Fitting a helical minibinder to a carrier domain

The chosen site on this carrier domain-containing protein poses a problem of mixed chemistry. Leucine, valine and phenylalanine side chains lie among small polar residues, acids and arginines, on short helices and the loops between them. A binder has to cover the greasy parts without stranding the polar groups next door.

The target sequence is: MSTSWGPDFEEVVRGFLPFLDEGEPLTAETDLRDAGLDSLGTVELLGKLEAQYDVRFADEALSPETFTTPGTLWAAVARLSETQAH

The starting binder, 92 residues long, is: SPVKSPLDARILAVAQRIAPRLRRVIARRHGEERARRYDAAIGRARTPREMGSTLIKYYVMMLIFEGESAARSFRALGIEPLMDELRRLLRQ

Computed backbone of the complex, before any changes:
């Protein structure tokens, strides 16, 4: 299964998913909440993604849909990177 | 870019006075380890914009993941008093 993100994104996200087994693949369809993502974990995850990709999450990017799967989360990062290009 | 104006310093001082109340909400709901990470996040915020962004993210994520009741406590004990203090400060 291929993903649109690279290993840096995957490493960061896995750090916030305590219920995802080490050998279990992170896919675009993985349910982030079932994998253990919670409210304050998400705040920390956002901070790391903002620093790593030089983006800021605001407005519609802070919607429930964004945090459903790695696919929706990566789509938000990619979209923000394109629209906030400096 | 960081801006060190007298107004920014006053805003950050107000936020620092409110931060312990927000920390208590987090410690009570999520435990001490999460509260220590909140302390670190607050410590990294060097401008009013960074501080505001940090606090808003805590509020919004509590709203999304835990619902309005959880988010209301965070808003009422921290964000609303901070905004009240800022309005008071800016009026002189």
């Amino acid at each position: 299964m291929s993903t649109s993100w690279g290993p840096d994104f995957e490493e960061v996200v896995r750090g916030f998913l305590p219920f995802l087994d080490e050998g279990e693949p992170l896919t675009a369809e993985t349910d982030l909440r079932d994998a253990g993502l919670d409210s304050l974990g998400t705040v920390e995850l956002l901070g790391k993604l903002e620093a790593q990709y030089d983006v800021r999450f605001a407005d519609e990017a802070l919607s429930p849909e964004t945090f459903t799967t790695p696919g929706t989360l990566w789509a938000a990062v990619a979209r923000l990177s394109e629209t906030q290009a400096h | 870019s960081p801006v060190k104006s007298p107004l920014d310093a006053r805003i950050l001082a107000v936020a620092q006075r409110i931060a312990p109340r927000l920390r208590r909400v987090i410690a009570r709901r999520h435990g001490e380890e999460r509260a220590r990470r909140y302390d670190a996040a607050i410590g990294r915020a060097r401008t009013p914009r960074e501080m505001g962004s940090t606090l808003i993210k805590y509020y919004v994520m509590m709203l999304i993941f835990e619902g309005e009741s959880a988010a209301r406590s965070f808003r009422a004990l921290g964000i609303e008093p901070l905004m009240d203090e800022l309005r008071r400060l800016l009026r002189q």

All structures and outcomes here are computer predictions, and none is a measurement. Each design is compared with the parent sequence, meaning the best one so far. Mutations are always in the binder, and target residues are identified as such.

What does M61K do in the binder's third helix? The methionine lies against target S39, T42, V43, L46 and F67. The predicted effect is neutral, and the parent sequence stays. Lysine keeps target S39, T42 and V43 but leaves L46 and F67, while binder K57 picks up target V43. Its long carbon stem may stand in for part of the methionine.

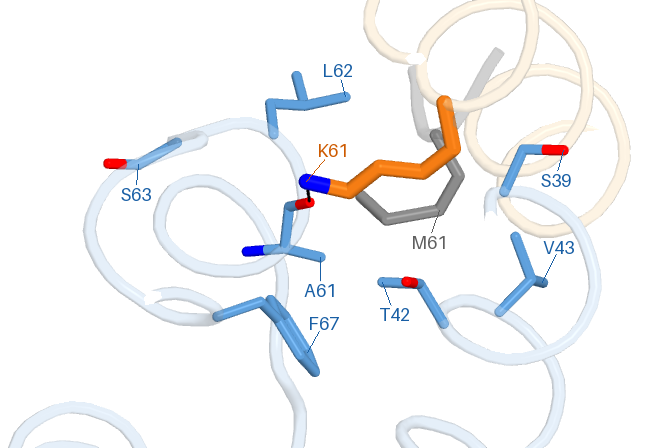
M61K near target S39, T42, V43 and F67, with the old side chain in gray, the new one in orange and target residues in blue. Only one of the repeated predictions is pictured each time, with dashes for its possible hydrogen bonds; the text follows the consensus of the predictions, so the two can differ.

How does R37K+S53D fare? R37, in the second helix, forms a salt bridge with target E44, and S53, in the third, has no steady partner. The pair is computed to be favorable and becomes the parent sequence. Lysine preserves the bridge, and D53 adds another to target R56. That new charge pair is a plausible source of the gain, though neither mutation is tested alone.

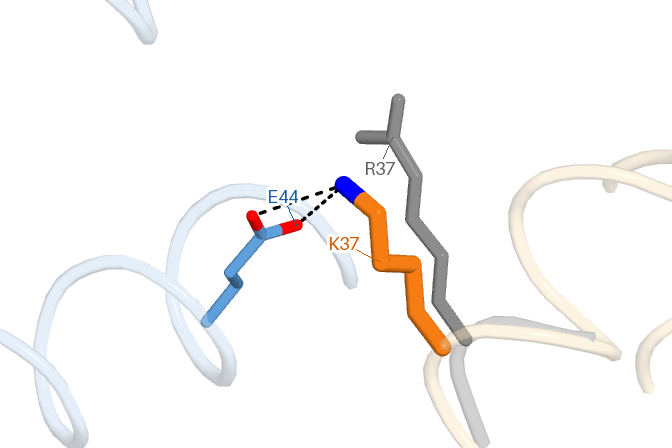
R37K beside target E44.

What happens when E66Q removes a charge at the end of the third helix? The glutamate rests against target S39 and hydrogen bonds to it. The predicted effect is positive, so Q66 is carried forward. Glutamine keeps the hydrogen bond. Elsewhere, binder K57 reaches target V43 and binder M61 reaches target L62, while binder K37 loses its salt bridge. The gain may come from this resettling more than from the amide itself.

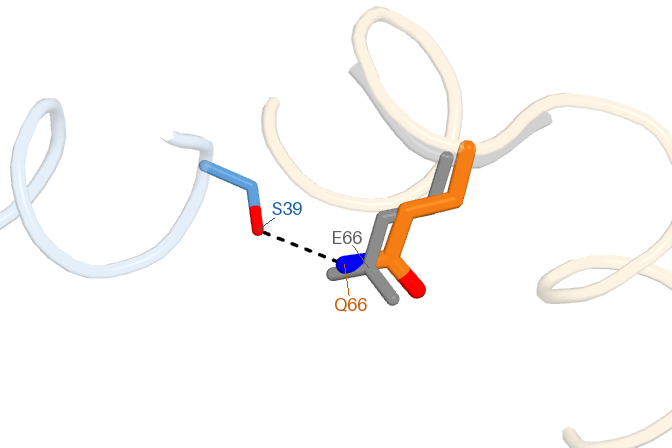
E66Q beside target S39.

Can a branched side chain replace a ring, as in F65I? The phenylalanine spreads across target R33, L37, D38, S39 and T42. The swap is computed to be strongly unfavorable and is dropped. Isoleucine reaches only target S39. It is hydrophobic too, but apparently lacks the length and flat face needed to span this patch.

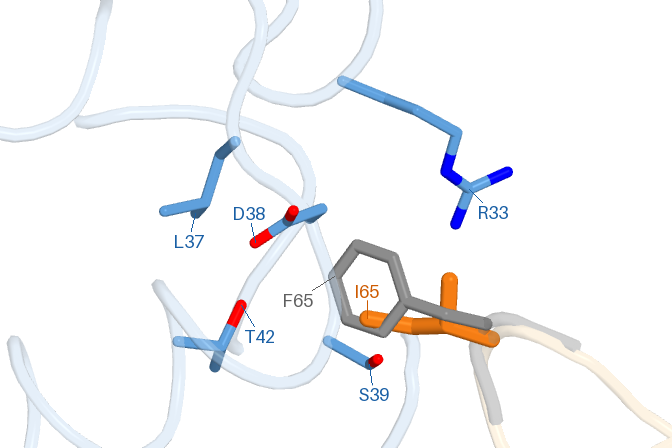
F65I with target R33, L37, D38, S39 and T42.

What about Y58F+F65P? Y58, also in the third helix, covers target L40 and V43, and F65 covers the patch from target R33 to T42. The predicted effect is sharply negative, and the parent sequence stands. No reliable bound arrangement emerges, so there are no new contacts to read. Proline removes the ring and tends to disrupt helices, making it the likelier culprit, but the lost tyrosine hydroxyl cannot be judged separately.

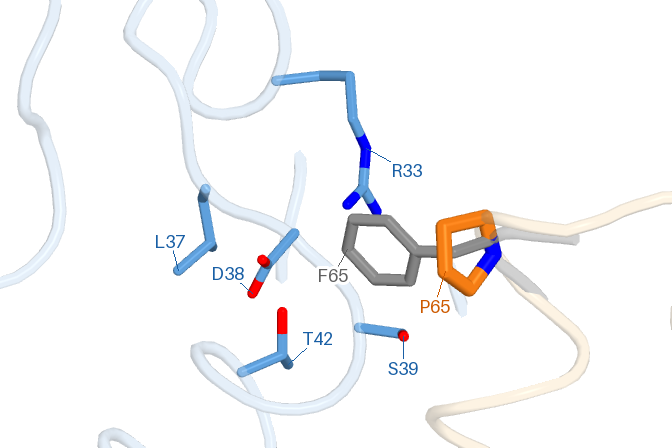
F65P with target R33, L37, D38, S39 and T42.

Where does Y58L+I64R lead? Y58 sits on target L40 and V43, and I64 leans against target S63 and P64. This design is computed to be highly unfavorable and is set aside. Again the binder's placement is too uncertain to interpret. Shrinking an aromatic residue and charging a hydrophobic one could each disturb the fit.

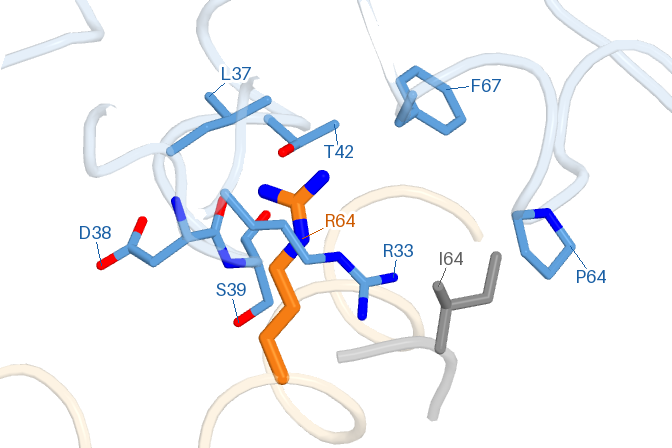
I64R, laid onto the earlier design's pose, near target R33, P64 and F67.

How does the third helix respond to D53Q+M62T? In the current parent sequence, D53 only grazes target R56, while M62 rests on target L40. The predicted effect is large and negative, so neither is kept. Q53 still grazes target R56, but T62 leaves target L40 and just brushes S39, and binder Q66 loses its hydrogen bond. Threonine is short and a poor helix former, which may matter more than the change at 53.

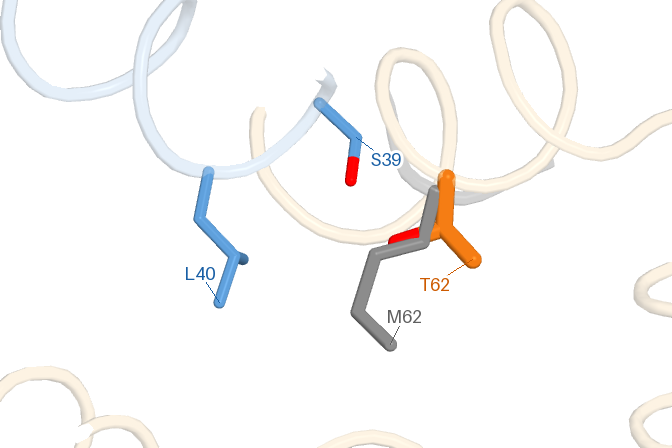
M62T near target S39 and L40.

What comes of T47S+M61L+Q66E? T47 is in a loop with no steady target contact, M61 touches target S39, T42, V43, L62 and F67, and Q66 hydrogen bonds to target S39. Together they are computed to be favorable, giving a new parent sequence. S47 stays clear of the target, L61 settles on target T42, V43 and F67, and E66 keeps the hydrogen bond. Binder F65 now reaches target F67, and binder K37 regains its bridge to target E44. Compact leucine may let its neighbors seat better, but the credit belongs to the combination. Since glutamate is back, glutamine's earlier advantage may depend on its surroundings.

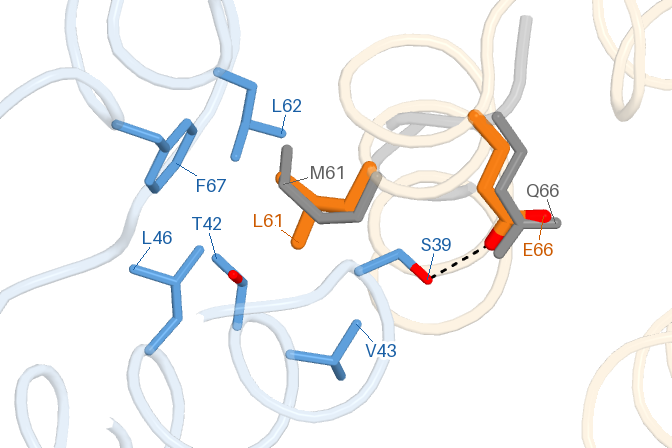
M61L and Q66E with target S39, T42, V43 and F67.

What is the effect of E50M+F65Y? Binder E50 makes only glancing contact with target R56, while F65 touches target R33, L37, D38, S39, T42 and F67. The pair is computed to be neutral and is not adopted. M50 has no steady partner. Tyrosine gives up target L37 and F67 but holds the rest and hydrogen bonds to target T42. Keeping a six-membered ring seems to preserve most of the fit, with the new bond perhaps offsetting the lost packing.

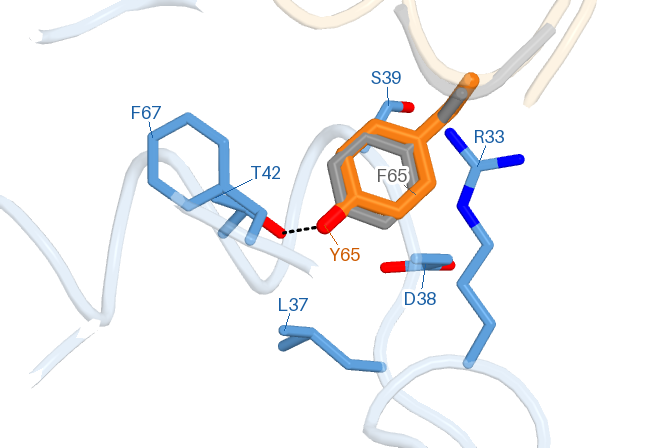
F65Y among target R33, L37, D38, S39, T42 and F67.

And R34G+K57D+Y58W? R34, in the second helix, pairs with target D38 and lies against target L40. K57 pairs with target E50 and touches target F57, and Y58 covers target L40 and V43. The predicted effect is strongly negative, leaving the parent sequence in place. Glycine loses the salt bridge and nearly all contact with target L40, which binder M62 also leaves. D57 finds target R56 and L46 but sits near the like charge of target E50. Tryptophan keeps the tyrosine's partners, so suspicion falls mainly on the lost positive charges.

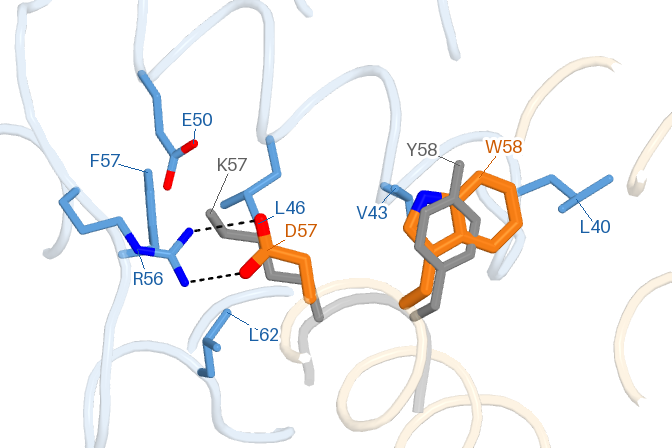
K57D and Y58W near target L40, V43, E50 and R56.

How does L61F change things? The leucine sits on target T42, V43 and F67. This mutation is computed to be very unfavorable and is discarded. The ring keeps those partners and adds target L46 and L62, but binder I64 loses target S63 and binder F65 loses target F67. A rigid, bulky side chain here probably pushes its neighbors out of position, so touching more of the target need not mean fitting it better.

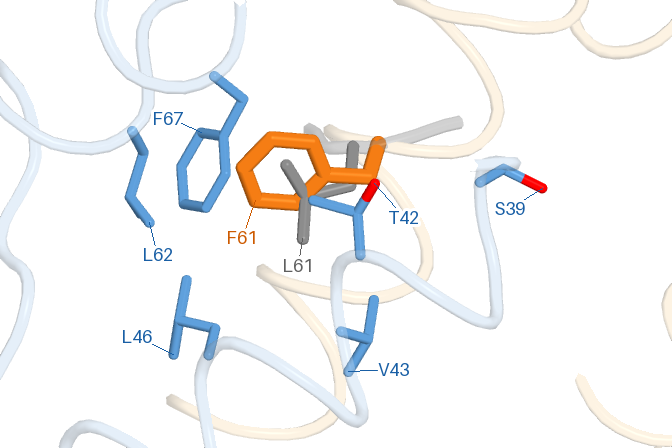
L61F with target T42, V43, L46, L62 and F67.

Does F65L behave like the isoleucine substitution? The ring it replaces stretches from target R33 and L37 across to F67. The predicted effect is again heavily negative, and F65 stays. Leucine touches only target S39 and T42. With both aliphatic replacements retreating from the patch, shape appears to count for more than greasiness alone.

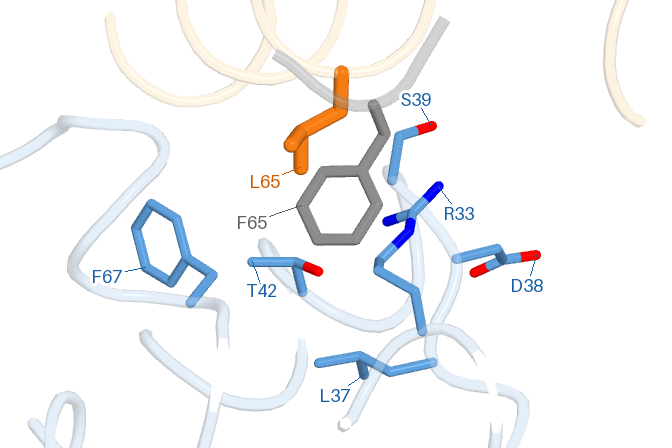
F65L with target R33, L37, D38, S39, T42 and F67.

What does K57R do by itself? The lysine bridges to target E50 and lies against target F57. The predicted effect is negligible, so lysine remains. Arginine keeps the bridge, touches target V43 and hydrogen bonds to the backbone of target F57, but also approaches the positive charge of target R56. Those gains and costs may roughly cancel.

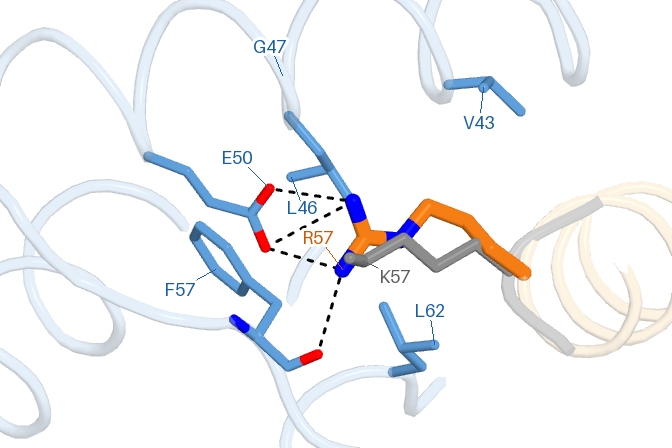
K57R near target V43, E50 and F57.

How does V60F+F65H turn out? V60 contacts target L62, and F65 occupies its broad patch around target S39 and T42. The combination is computed to be deeply unfavorable and goes no further. F60 only skims target D59 and L62. Histidine hydrogen bonds to target R33 and T42 and keeps D38 and S39, but loses L37 and F67. Even a new salt bridge from binder R87 to target D59 does not compensate. Tyrosine lost the same partners at no apparent cost, so histidine's smaller, more polar ring or the bulk at 60 may be responsible.

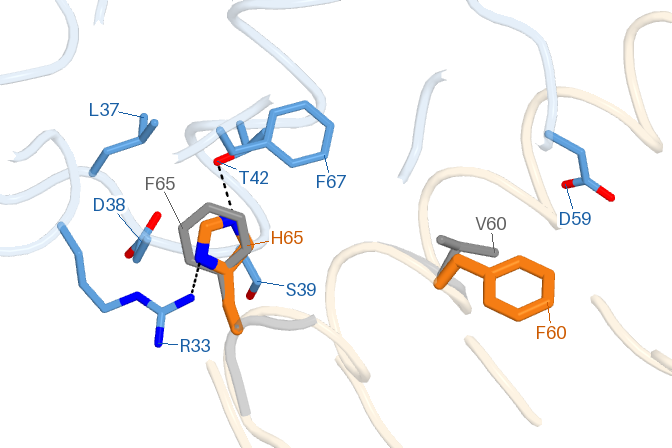
F65H and V60F near target R33, T42, D59 and F67.

What if the mutations are D53N+K57R? D53 is at the fringe of target R56, and K57 meets target E50 and F57. The design is computed to be about level with the parent sequence, which is retained. N53 stays at the fringe, while R57 keeps the salt bridge, bonds to the target F57 backbone and touches target V43 and L46. Since K57R alone is neutral, the charge at 53 appears to matter little by this stage.

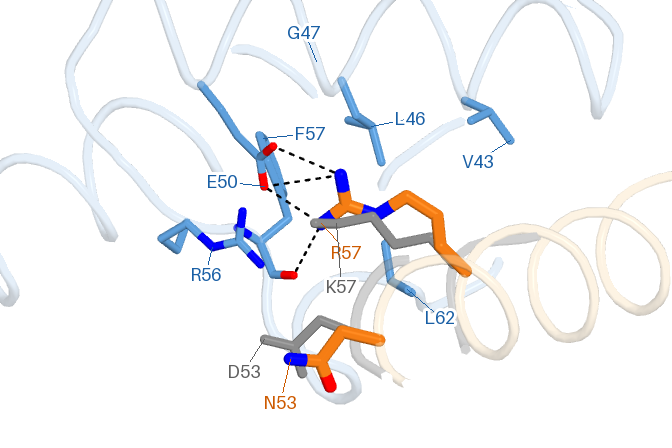
K57R and D53N near target E50, R56 and F57.

What does S73L contribute from the fourth helix? The serine has no lasting contact with the target. The predicted effect is essentially nil, and serine is kept. Leucine makes no lasting contact either, presumably because this position is too far from the interface.

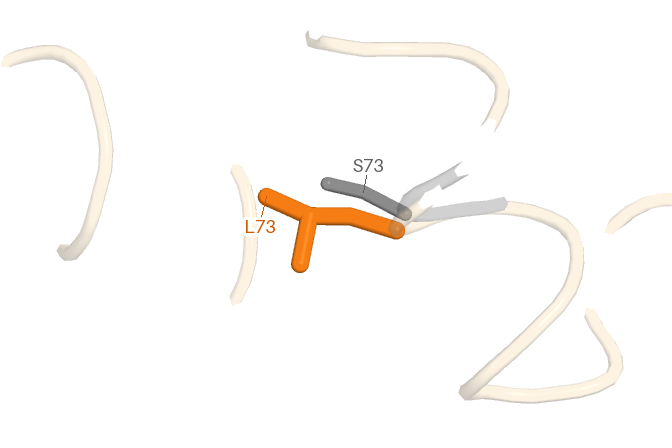
S73L, with no target residue close enough to be drawn.

How do L61F+E66Q act together? L61 rests on target T42, V43 and F67, and E66 hydrogen bonds to target S39. They are computed to be markedly unfavorable, and the parent sequence holds. Q66 keeps the bond and F61 spreads onto target S39, L46 and L62. However, binder I64 loses target S63, binder F65 loses target L37, and binder K37 loses its bridge. L61F alone carries a similarly large penalty, which glutamine evidently cannot offset.

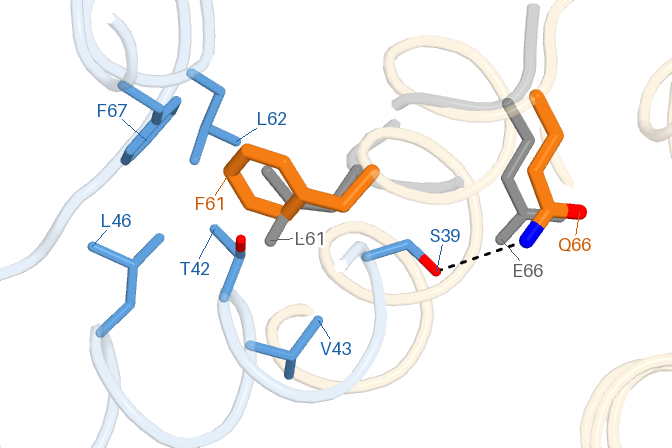
L61F and E66Q with target S39, T42, V43, L46, L62 and F67.

What follows from H30Y+K37Y+K57R? H30, in the first helix, touches target L40, while K37 and K57 pair with target E44 and E50, respectively. The predicted effect is very negative, so none is carried forward. R57 keeps its bridge, but Y37 hardly reaches target E44. Y30 stays on target L40 and hydrogen bonds to target S39, as binder E66 loses its own bond there and binder M62 leaves target L40. K57R is neutral alone, which points to one or both tyrosines, perhaps through crowding at 30 or lost charge at 37.

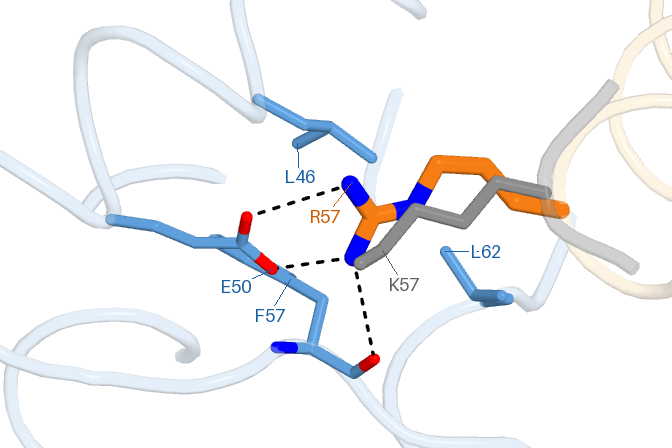
K57R with target L46, E50, F57 and L62.

What does I64R do on its own? The isoleucine contacts target S63, P64 and F67, and its backbone hydrogen bonds to target R33. The mutation is computed to be strongly unfavorable and is not kept. Arginine retains only target P64, and binder F65 slips off target L37 and F67. A long, charged side chain seems ill suited to this ledge, and it may also explain the earlier outcome of Y58L+I64R.

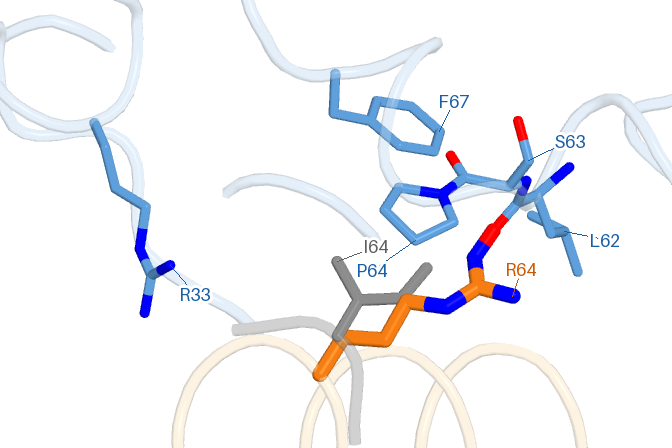
I64R near target R33, S63, P64 and F67.

The best design overall is the parent sequence established by T47S+M61L+Q66E. With position 66 back to glutamate, it differs from the start by R37K+T47S+S53D+M61L. Its predicted binding is far better than the starting binder's, and its interface is modeled with confidence.

Its sequence is: SPVKSPLDARILAVAQRIAPRLRRVIARRHGEERARKYDAAIGRARSPREMGDTLIKYYVLMLIFEGESAARSFRALGIEPLMDELRRLLRQ

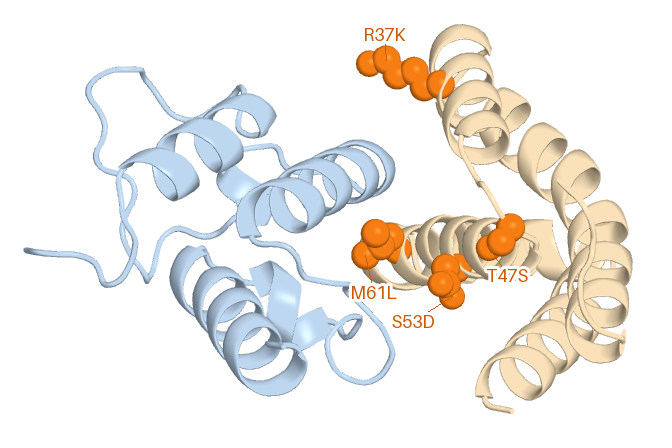
The whole final complex, with the target in pale blue, the binder in pale orange and side chains that differ from the start as orange spheres.

The predictions favor a closely fitted hydrophobic core on the binder's third helix. Position 65 wants a six-membered aromatic ring, phenylalanine or possibly tyrosine, across target R33, D38, S39 and T42. Position 64 suits isoleucine against target S63, P64 and F67. Position 61 suits leucine over target T42, V43 and F67, though flexible chains are tolerated. Binder H30, Y58 and M62 cover target L40, and V60 meets target L62, but these four are only mutated in combinations, so their individual needs are less certain.

Around that core, the predictions favor positive charges at binder positions 34, 37 and 57, facing target D38, E44 and E50, with lysine or arginine serving at 57. Glutamate or glutamine at 66 supplies a hydrogen bond to target S39. The clearest things to avoid are isoleucine or leucine at 65, phenylalanine at 61 and arginine at 64. Proline at 65 and mutations that remove the rim's positive charges also look risky, on the weaker evidence of combined changes.